# Designing a minibinder against a MarR family regulator

The target is a DNA-binding MarR family transcriptional regulator from Actinomycetota.

Target sequence: MTEASGGGLAERWREVLACYSRVSCALDRELQEAHGIGMSEFEALDRMAESPHPKVKMHQLGADMYLSQSALSRTVARLERAGLLERGSCPEDRRAVFVSLTEAGRALHARARVTQRAVLAERFDSDADPAPCEPSDTTDGTPVDASSLTTA

Starting binder sequence: NRMARGIAELERIIAEVKRDMGDGPDTRRLLREQRATLHNMRYMMFSYLEGRFGRAEARALMNQ

Predicted starting complex, target first:
């Protein structure tokens, strides 16, 4: 079955994906260069900083970010190694792992948020097409791991 | 402002995908496969709007 050529829904969807892939690549690179974290690490910090609770269940964090358990585990491990968050257990639920921000995590989040907003403003306020994400020999856009869907 | 129009265009395309493809198994599979990508797009759009206009206005714009 063939969709109509010249602007079908699938083609428009691919165009939107390409645009956001370029912005995502730029954001990930700038966060990495300035702060040593990627987009997934930033979103985890951002969600924990905005949570009304000082501890967040790891499973819930992954569900809210649409990350697989393995991708979330890698993200949390990087943040833990960097001293930006710490894990804990729940006495009432042995199977629940909690995460919380350290003081260093709060401080880094505040600085990284400025970078994230500046990159988004630059990319979304401009009327010109954004430059491709290739400031050196690296040409990969490396989006967050999208191989998994959340399970219901 | 082309990127602001691009954000509105993204929301329109997402709505069109939901309407035009119906609620069949192919549509559900596509949306599941793209859920992380759609989340990322909406997260960045909200973050941009929050930085530009503040949280209350960003929430209002995302709910249109």
């Amino acid at each position: 079955m063939t969709e109509a050529s010249g602007g079908g829904l699938a083609e428009r969807w691919r165009e939107v994906l390409a645009c956001y892939s370029r912005v995502s690549c730029a954001l990930d690179r700038e966060l990495q260069e300035a702060h040593g974290i990627g987009m997934s690490e930033f979103e985890a910090l951002d969600r924990m900083a905005e949570s009304p609770h000082p501890k967040v269940k790891m499973h819930q964090l992954g569900a809210d970010m649409y990350l697989s358990q393995s991708a979330l585990s890698r993200t949390v491990a990087r943040l833990e190694r960097a001293g930006l968050l710490e894990r804990g257990s729940c006495p009432e639920d042995r199977r629940a792992v909690f995460v919380s921000l350290t003081e260093a995590g709060r401080a880094l989040h505040a600085r990284a948020r400025v970078t994230q907003r500046a990159v988004l403003a630059e990319r979304f306020d401009s009327d010109a097409d954004p430059a491709p994400c290739e400031p050196s020999d690296t040409t990969d856009g490396t989006p967050v791991d999208a191989s998994s869907l959340t399970t219901a | 402002n082309r990127m602001a129009r691009g954000i509105a265009e993204l929301e329109r395309i997402i709505a069109e995908v939901k309407r035009d493809m119906g609620d069949g198994p192919d549509t559900r599979r596509l949306l599941r496969e793209q859920r992380a990508t759609l989340h990322n797009m909406r997260y960045m759009m909200f973050s941009y709007l929050e930085g530009r206009f503040g949280r209350a206005e960003a929430r209002a714009l995302m709910n249109q």

Every structure and outcome here is computed, not measured.

## Helix 1 and the ends of the binder

Round 1 tests E11Q in the binder's helix 1, and predicted binding parallels that of the starting design. Neither glutamate nor glutamine holds a steady contact with the target, which may explain why removing the charge matters little. The starting design remains the parent sequence.

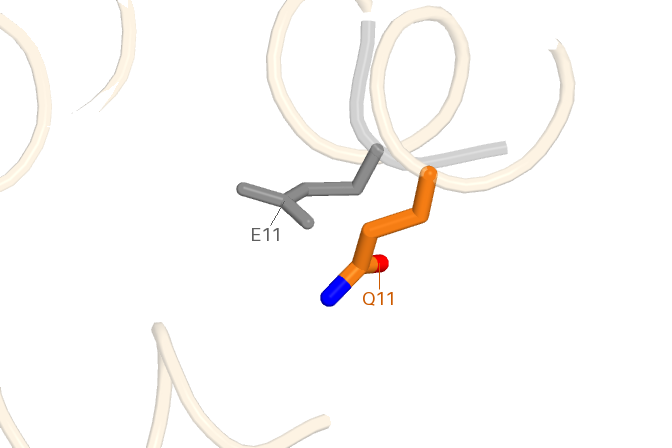
E11Q, with the old side chain gray and the new one orange; target residues, blue in close-ups, are too distant to appear. Dashes in these pictures mark polar contacts in a single prediction; the text follows the consensus of the predictions, so the two can differ.

With R2K in the N-terminal loop, round 2, binding probably persists unchanged. Binder Arg2 forms a salt bridge with target Asp129, whereas lysine finds no lasting partner despite having the same charge. That bridge appears dispensable, and the swap is not kept.

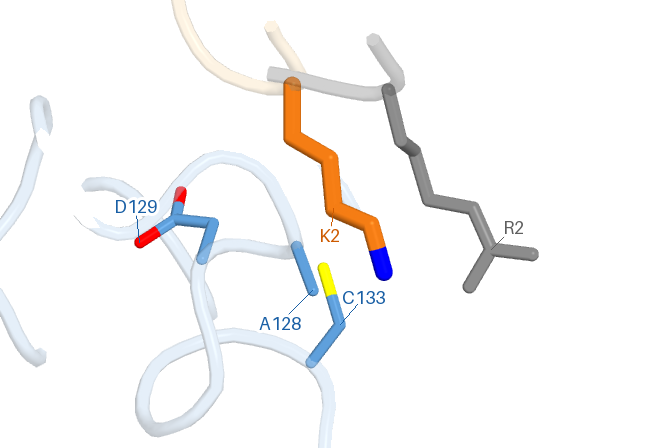
R2K near target Ala128, Asp129 and Cys133, with the old binder laid onto the new pose.

In round 3, R12E in helix 1 is predicted to be neutral for binding. Binder Arg12 sits near the target's own positively charged Arg12, while the glutamate rests against target Leu9. Binder Gln34 also loses touch with target Trp13. Removing the apparent repulsion brings no net gain, and the parent sequence stands.

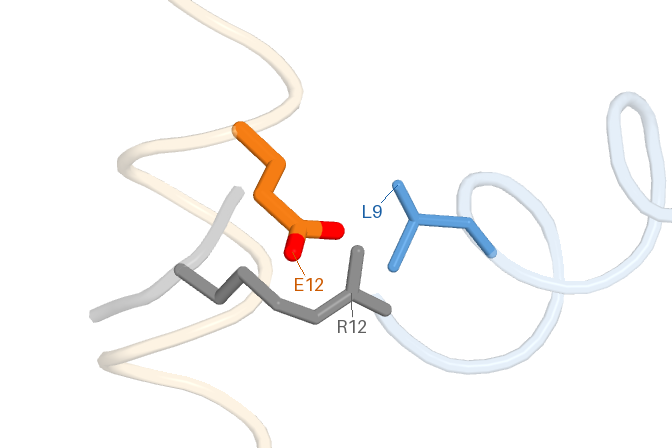
R12E beside target Leu9, with the old binder superposed on the new pose.

The round 4 variant, M3Q in helix 1, matches the parent sequence in modelled binding. Like methionine, glutamine lies against target Phe124, and it also reaches Cys19, while binder Ile13 loses target Trp13. A polar side chain of similar length seems tolerable here, but Met3 stays.

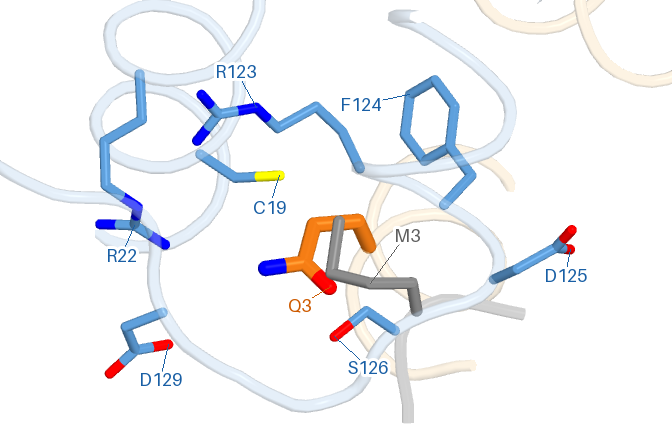
M3Q among target residues including Cys19, Arg22 and Phe124.

For E9D in round 5, binding is expected to hold level. The shorter acid on helix 1 keeps the salt bridge to target Arg12 and adds contact with Leu9. Elsewhere, binder Met3 gains target Tyr20, while contacts with target Trp13, Glu43 and Arg113 lapse. The swap is set aside.

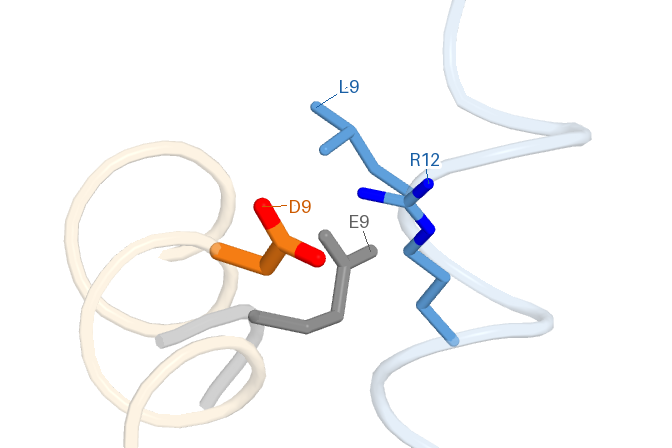
E9D with target Leu9 and Arg12, the old binder overlaid on the new pose.

Round 6 introduces E16F in helix 1, which is predicted to be favorable for binding. Glutamate only grazes target Leu9 and Arg12, whereas phenylalanine settles against Leu9. The pose shifts, bringing binder Leu30 onto target Trp13 and binder Arg2 near target Arg22. Better nonpolar cover for Leu9 plausibly explains the gain, and this variant becomes the parent sequence.

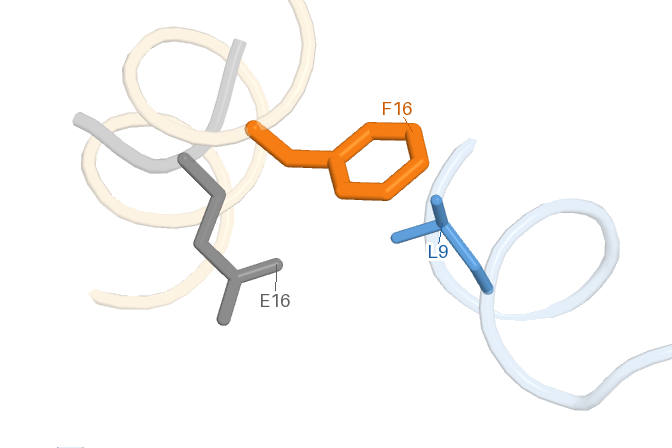
E16F beside target Leu9, with the old binder laid onto the new pose.

In round 7, the C-terminal Q64G variant's computed binding parallels that of the parent sequence. Neither residue engages the target steadily. Binder Leu10 and Ile13 pick up target Val16 and Arg12, respectively, while binder Leu30 leaves target Trp13 and the two chains' Arg12 residues draw close. Gln64 is retained.

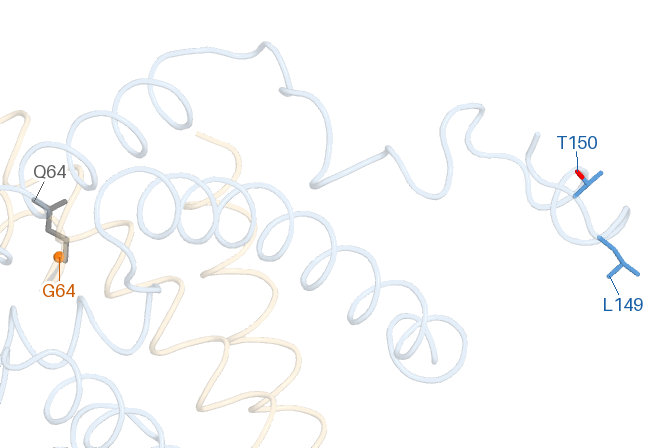
Q64G near target Leu149 and Thr150.

## Helix 2 and the N-terminal loop

For M44T in helix 2, round 8, predicted binding deteriorates sharply. Binder Met44 spans a hydrophobic patch formed by target Tyr20, Val23, Leu27 and Leu120. Threonine touches only Leu120, and the binder shifts, losing further contacts with target Trp13, Val16 and Val23. The short, polar, branched side chain probably cannot fill this patch, and Met44 stays.

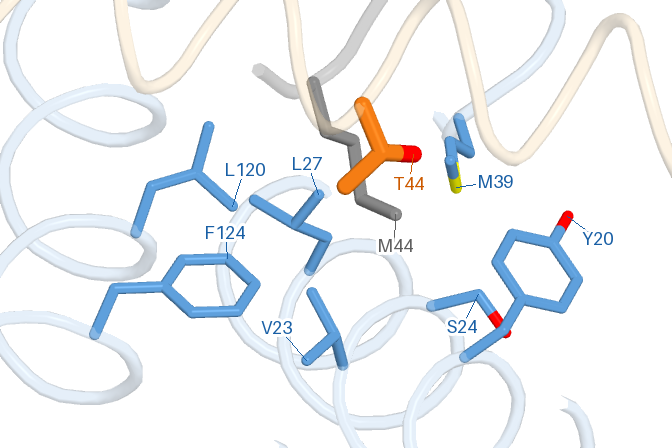
M44T among target residues including Tyr20, Val23, Leu27 and Leu120.

R2P, in round 9, is computed to be favorable for binding. Binder Arg2 forms a salt bridge with target Asp127 but also lies near positively charged Arg22. Proline gives up both and merely brushes target Cys19. Relief of repulsion or a stiffer loop may help in this pose, though the contacts do not settle the cause. Pro2 is carried forward.

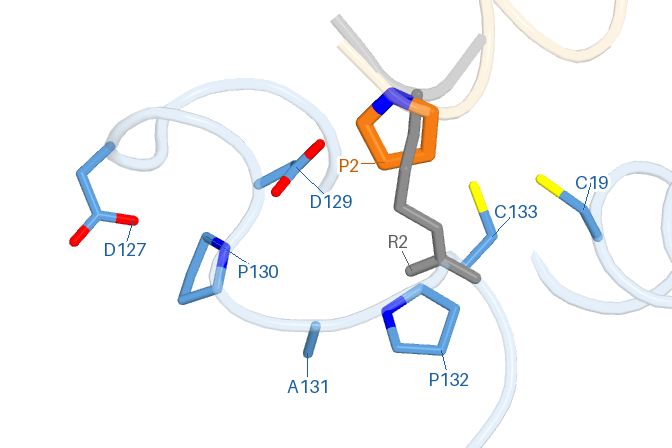
R2P with target Cys19, Asp127 and the stretch from Asp129 to Cys133.

Round 10 combines P2Y/E9Y/I13L/Y48L, and the variant's predicted binding falls far below that of the parent sequence. In the binder's loop, Tyr2 gains a hydrogen bond to target Glu15. On helix 1, Tyr9 meets target Leu9 and Trp13 but forfeits the salt bridge to Arg12, and binder Leu13 loses isoleucine's hold on target Leu9 and Trp13.

On helix 2, Leu48 still touches target Ala121 and Phe124, but loses Leu120 and has no hydroxyl to bond with Asp125. The pose shifts, and binder Phe16 leaves target Leu9. Any of these losses could contribute, and none of the swaps is kept.

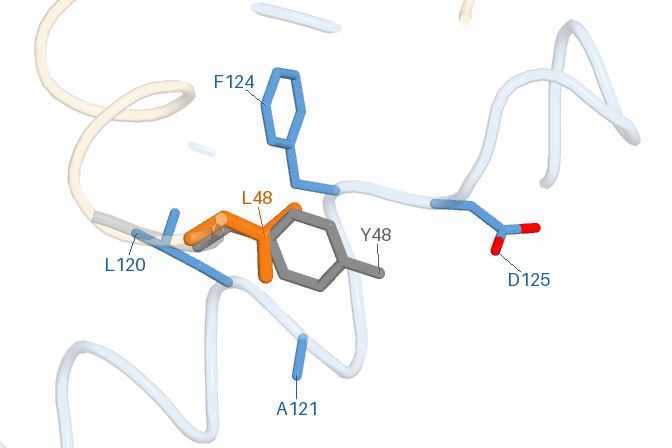
Y48L with target Leu120, Ala121, Phe124 and Asp125.

With N1M/P2R/Q34M/E57R in round 11, binding is expected to improve. Binder Met1 lies against target Cys19, where asparagine only skimmed Phe124. The restored Arg2 pairs with target Asp127, now without Arg22 close by. On helix 2, Met34 keeps glutamine's contact with target Trp13 without its hydrogen bond, while position 57 in helix 3 remains unengaged.

In the shifted pose, binder Leu10 gains target Trp13 and Val16, as binder Ile13 and Leu30 release that tryptophan. The new nonpolar packing may be responsible, but no swap can be credited alone. All four enter the parent sequence.

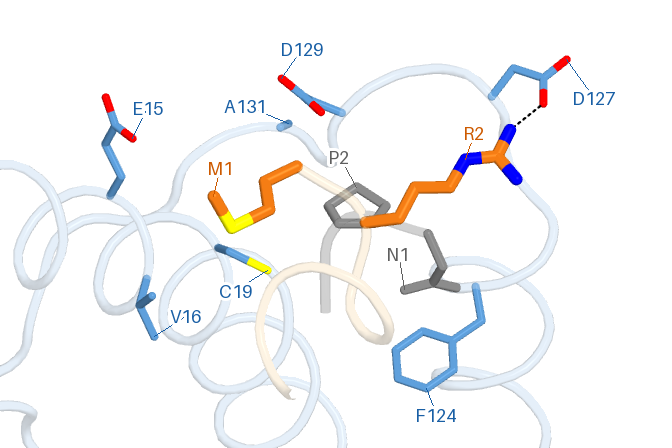
N1M/P2R near target residues including Cys19, Phe124 and Asp127.

## The surface around target Leu9, Trp13 and Tyr20

In round 12, F16L is modelled as neutral for binding. Leucine contacts target Leu9 as phenylalanine does, suggesting that this helix 1 site needs no aromatic ring to cover its nonpolar partner. The parent sequence keeps Phe16.

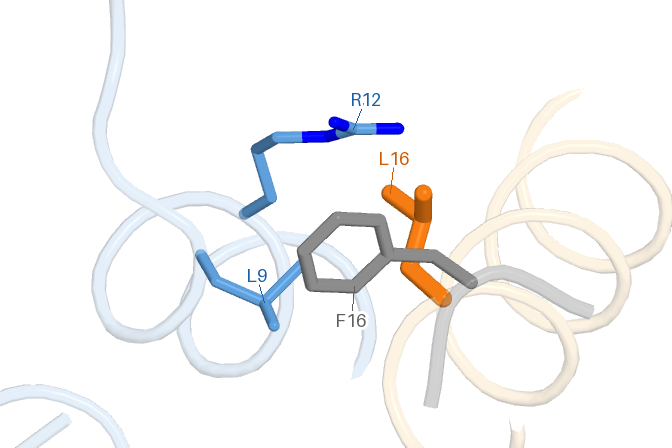
F16L beside target Leu9 and Arg12.

The round 13 variant, M1F/V17L/M34K/M41K, greatly underperforms the parent sequence in predicted binding. Before the swaps, binder Met1 contacts target Cys19, Val17 on helix 1 contacts target Leu9, and Met34 and Met41 on helix 2 cover target Trp13, Val16 and Tyr20. The variant cannot be placed reliably, so its contacts are unknown. The cost of burying lysines against a nonpolar surface is a plausible but unproven cause. The set is discarded.

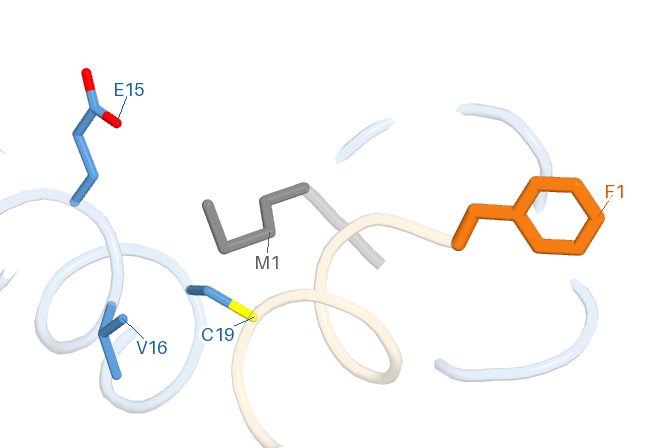
M1F near target Glu15, Val16 and Cys19, with the variant laid onto the earlier design's pose.

For F16E/M21F/M44L/S47T in round 14, computed binding persists essentially unchanged. Binder Glu16 trades packing against target Leu9 for a salt bridge with Arg12. In the adjoining binder loop, Phe21 still covers target Leu9 but loses Thr151. The new bridge or the new ring may compensate for the missing Phe16.

On helix 2, Thr47 preserves serine's hydrogen bond to target Gln116, and binder Leu44 keeps target Tyr20 and Leu120 while losing Val23 and Leu27. Reaching Tyr20 may distinguish leucine from the earlier threonine, although the accompanying swaps blur the comparison. The parent sequence stands.

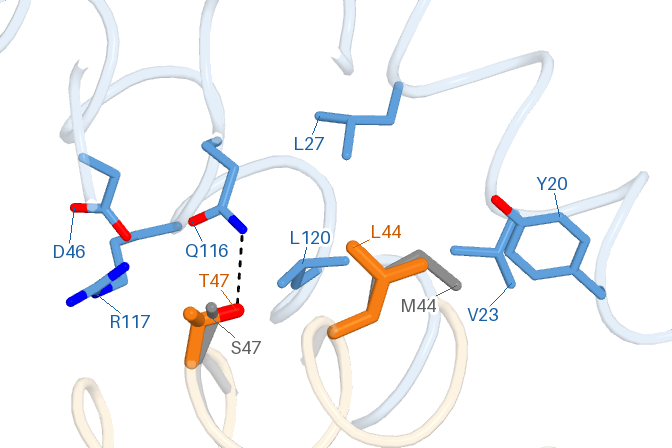
M44L/S47T with target residues including Tyr20, Val23, Leu27, Gln116 and Leu120.

## Contacts with target Trp13 and Tyr66

In round 15, E33V/M34I/A36I/R55K is predicted to be unfavorable for binding. Binder positions 33 and 36 on helix 2 previously made only glancing contact. Now Val33 reaches target Pro143, and binder Ile36 meets target Tyr66 and Gly141. Binder Ile34 stays on target Trp13, and Lys55 in helix 3 keeps the salt bridge to target Glu50.

However, binder Met1, Arg35 and His39 lose their packing against target Cys19, Tyr66 and Glu43, respectively. The added β-branched residues may also suit a helix poorly, but their effects are not separated. The swaps are dropped.

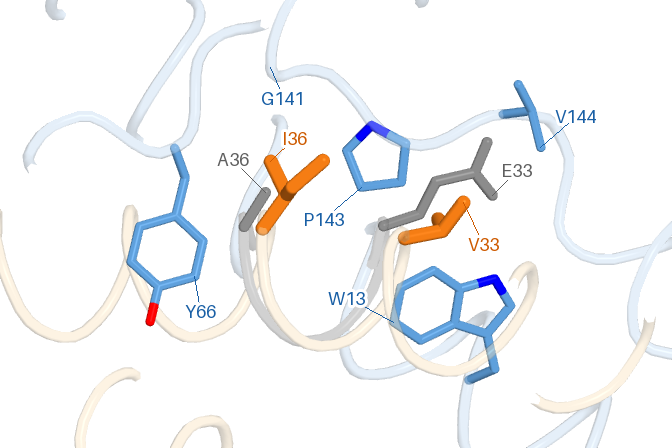
E33V/A36I near target Trp13, Tyr66, Gly141, Pro143 and Val144.

Round 16 tests R2A/R12V/M34V/R35A, whose modelled binding lags far behind that of the parent sequence. Binder Ala2 cannot form the salt bridge to target Asp127, and binder Val12 scarcely reaches target Arg12. Binder Val34 and Ala35 still touch target Trp13 and Tyr66, but with smaller side chains. The pose shifts, and binder Met1 and Met3 both leave target Cys19. A looser N-terminus and thinner helix 2 packing could each contribute, and the variant is not adopted.

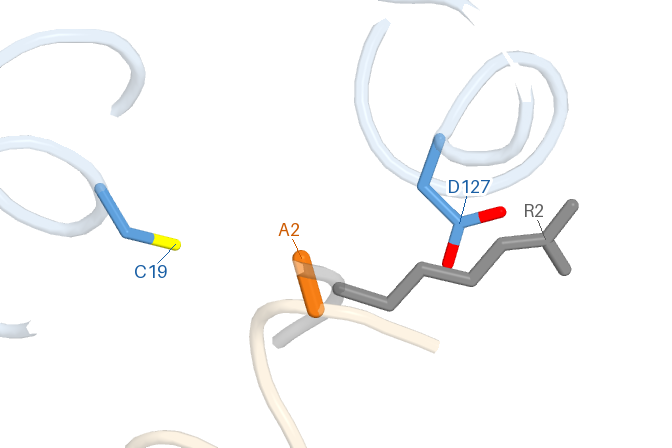
R2A with target Cys19 and Asp127.

## What the target wants from a binder

The best design comes from round 11 and is predicted to bind far better than the start. It differs by N1M/E16F/Q34M/E57R, position 2 having returned to arginine.

Final binder sequence: MRMARGIAELERIIAFVKRDMGDGPDTRRLLREMRATLHNMRYMMFSYLEGRFGRARARALMNQ

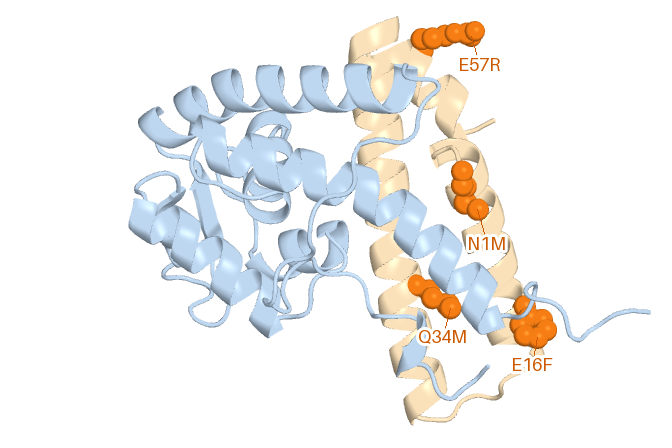
The final complex, with the target pale blue, the binder pale orange and side chains that differ from the start as orange spheres.

The predictions favor broad nonpolar cover of the target helix running from Leu9 to Leu27. Target Leu9 suits phenylalanine or leucine at binder position 16, alongside binder Ile13, Val17 and Met21. Binder Leu10, Met34 and Met41 cover target Trp13, Val16 and Tyr20, while binder Met1 and Met3 cover target Cys19. The clearest single-swap evidence concerns binder position 44, which appears to need a hydrophobic side chain long enough to reach both target Tyr20 and Leu120.

Polar pairs surround this core in the favored design. Binder Glu9 supplies an acid for target Arg12, and binder Arg2, Arg52 and Arg55 meet target Asp127, Asp125 and Glu50. Binder His39, Tyr43, Ser47 and Tyr48 form hydrogen bonds with target Glu43, Asp46, Gln116 and Asp125, respectively. Most of these pairs are not tested alone, and single swaps at binder positions 11, 12 and 64 make little predicted difference.

The predictions disfavor threonine at binder position 44. With less certainty, because the swaps come in groups, they also disfavor lysines on the nonpolar face, β-branched replacements for Met34, and combinations that strip away the contacts of binder Glu9, Ile13 and Tyr48.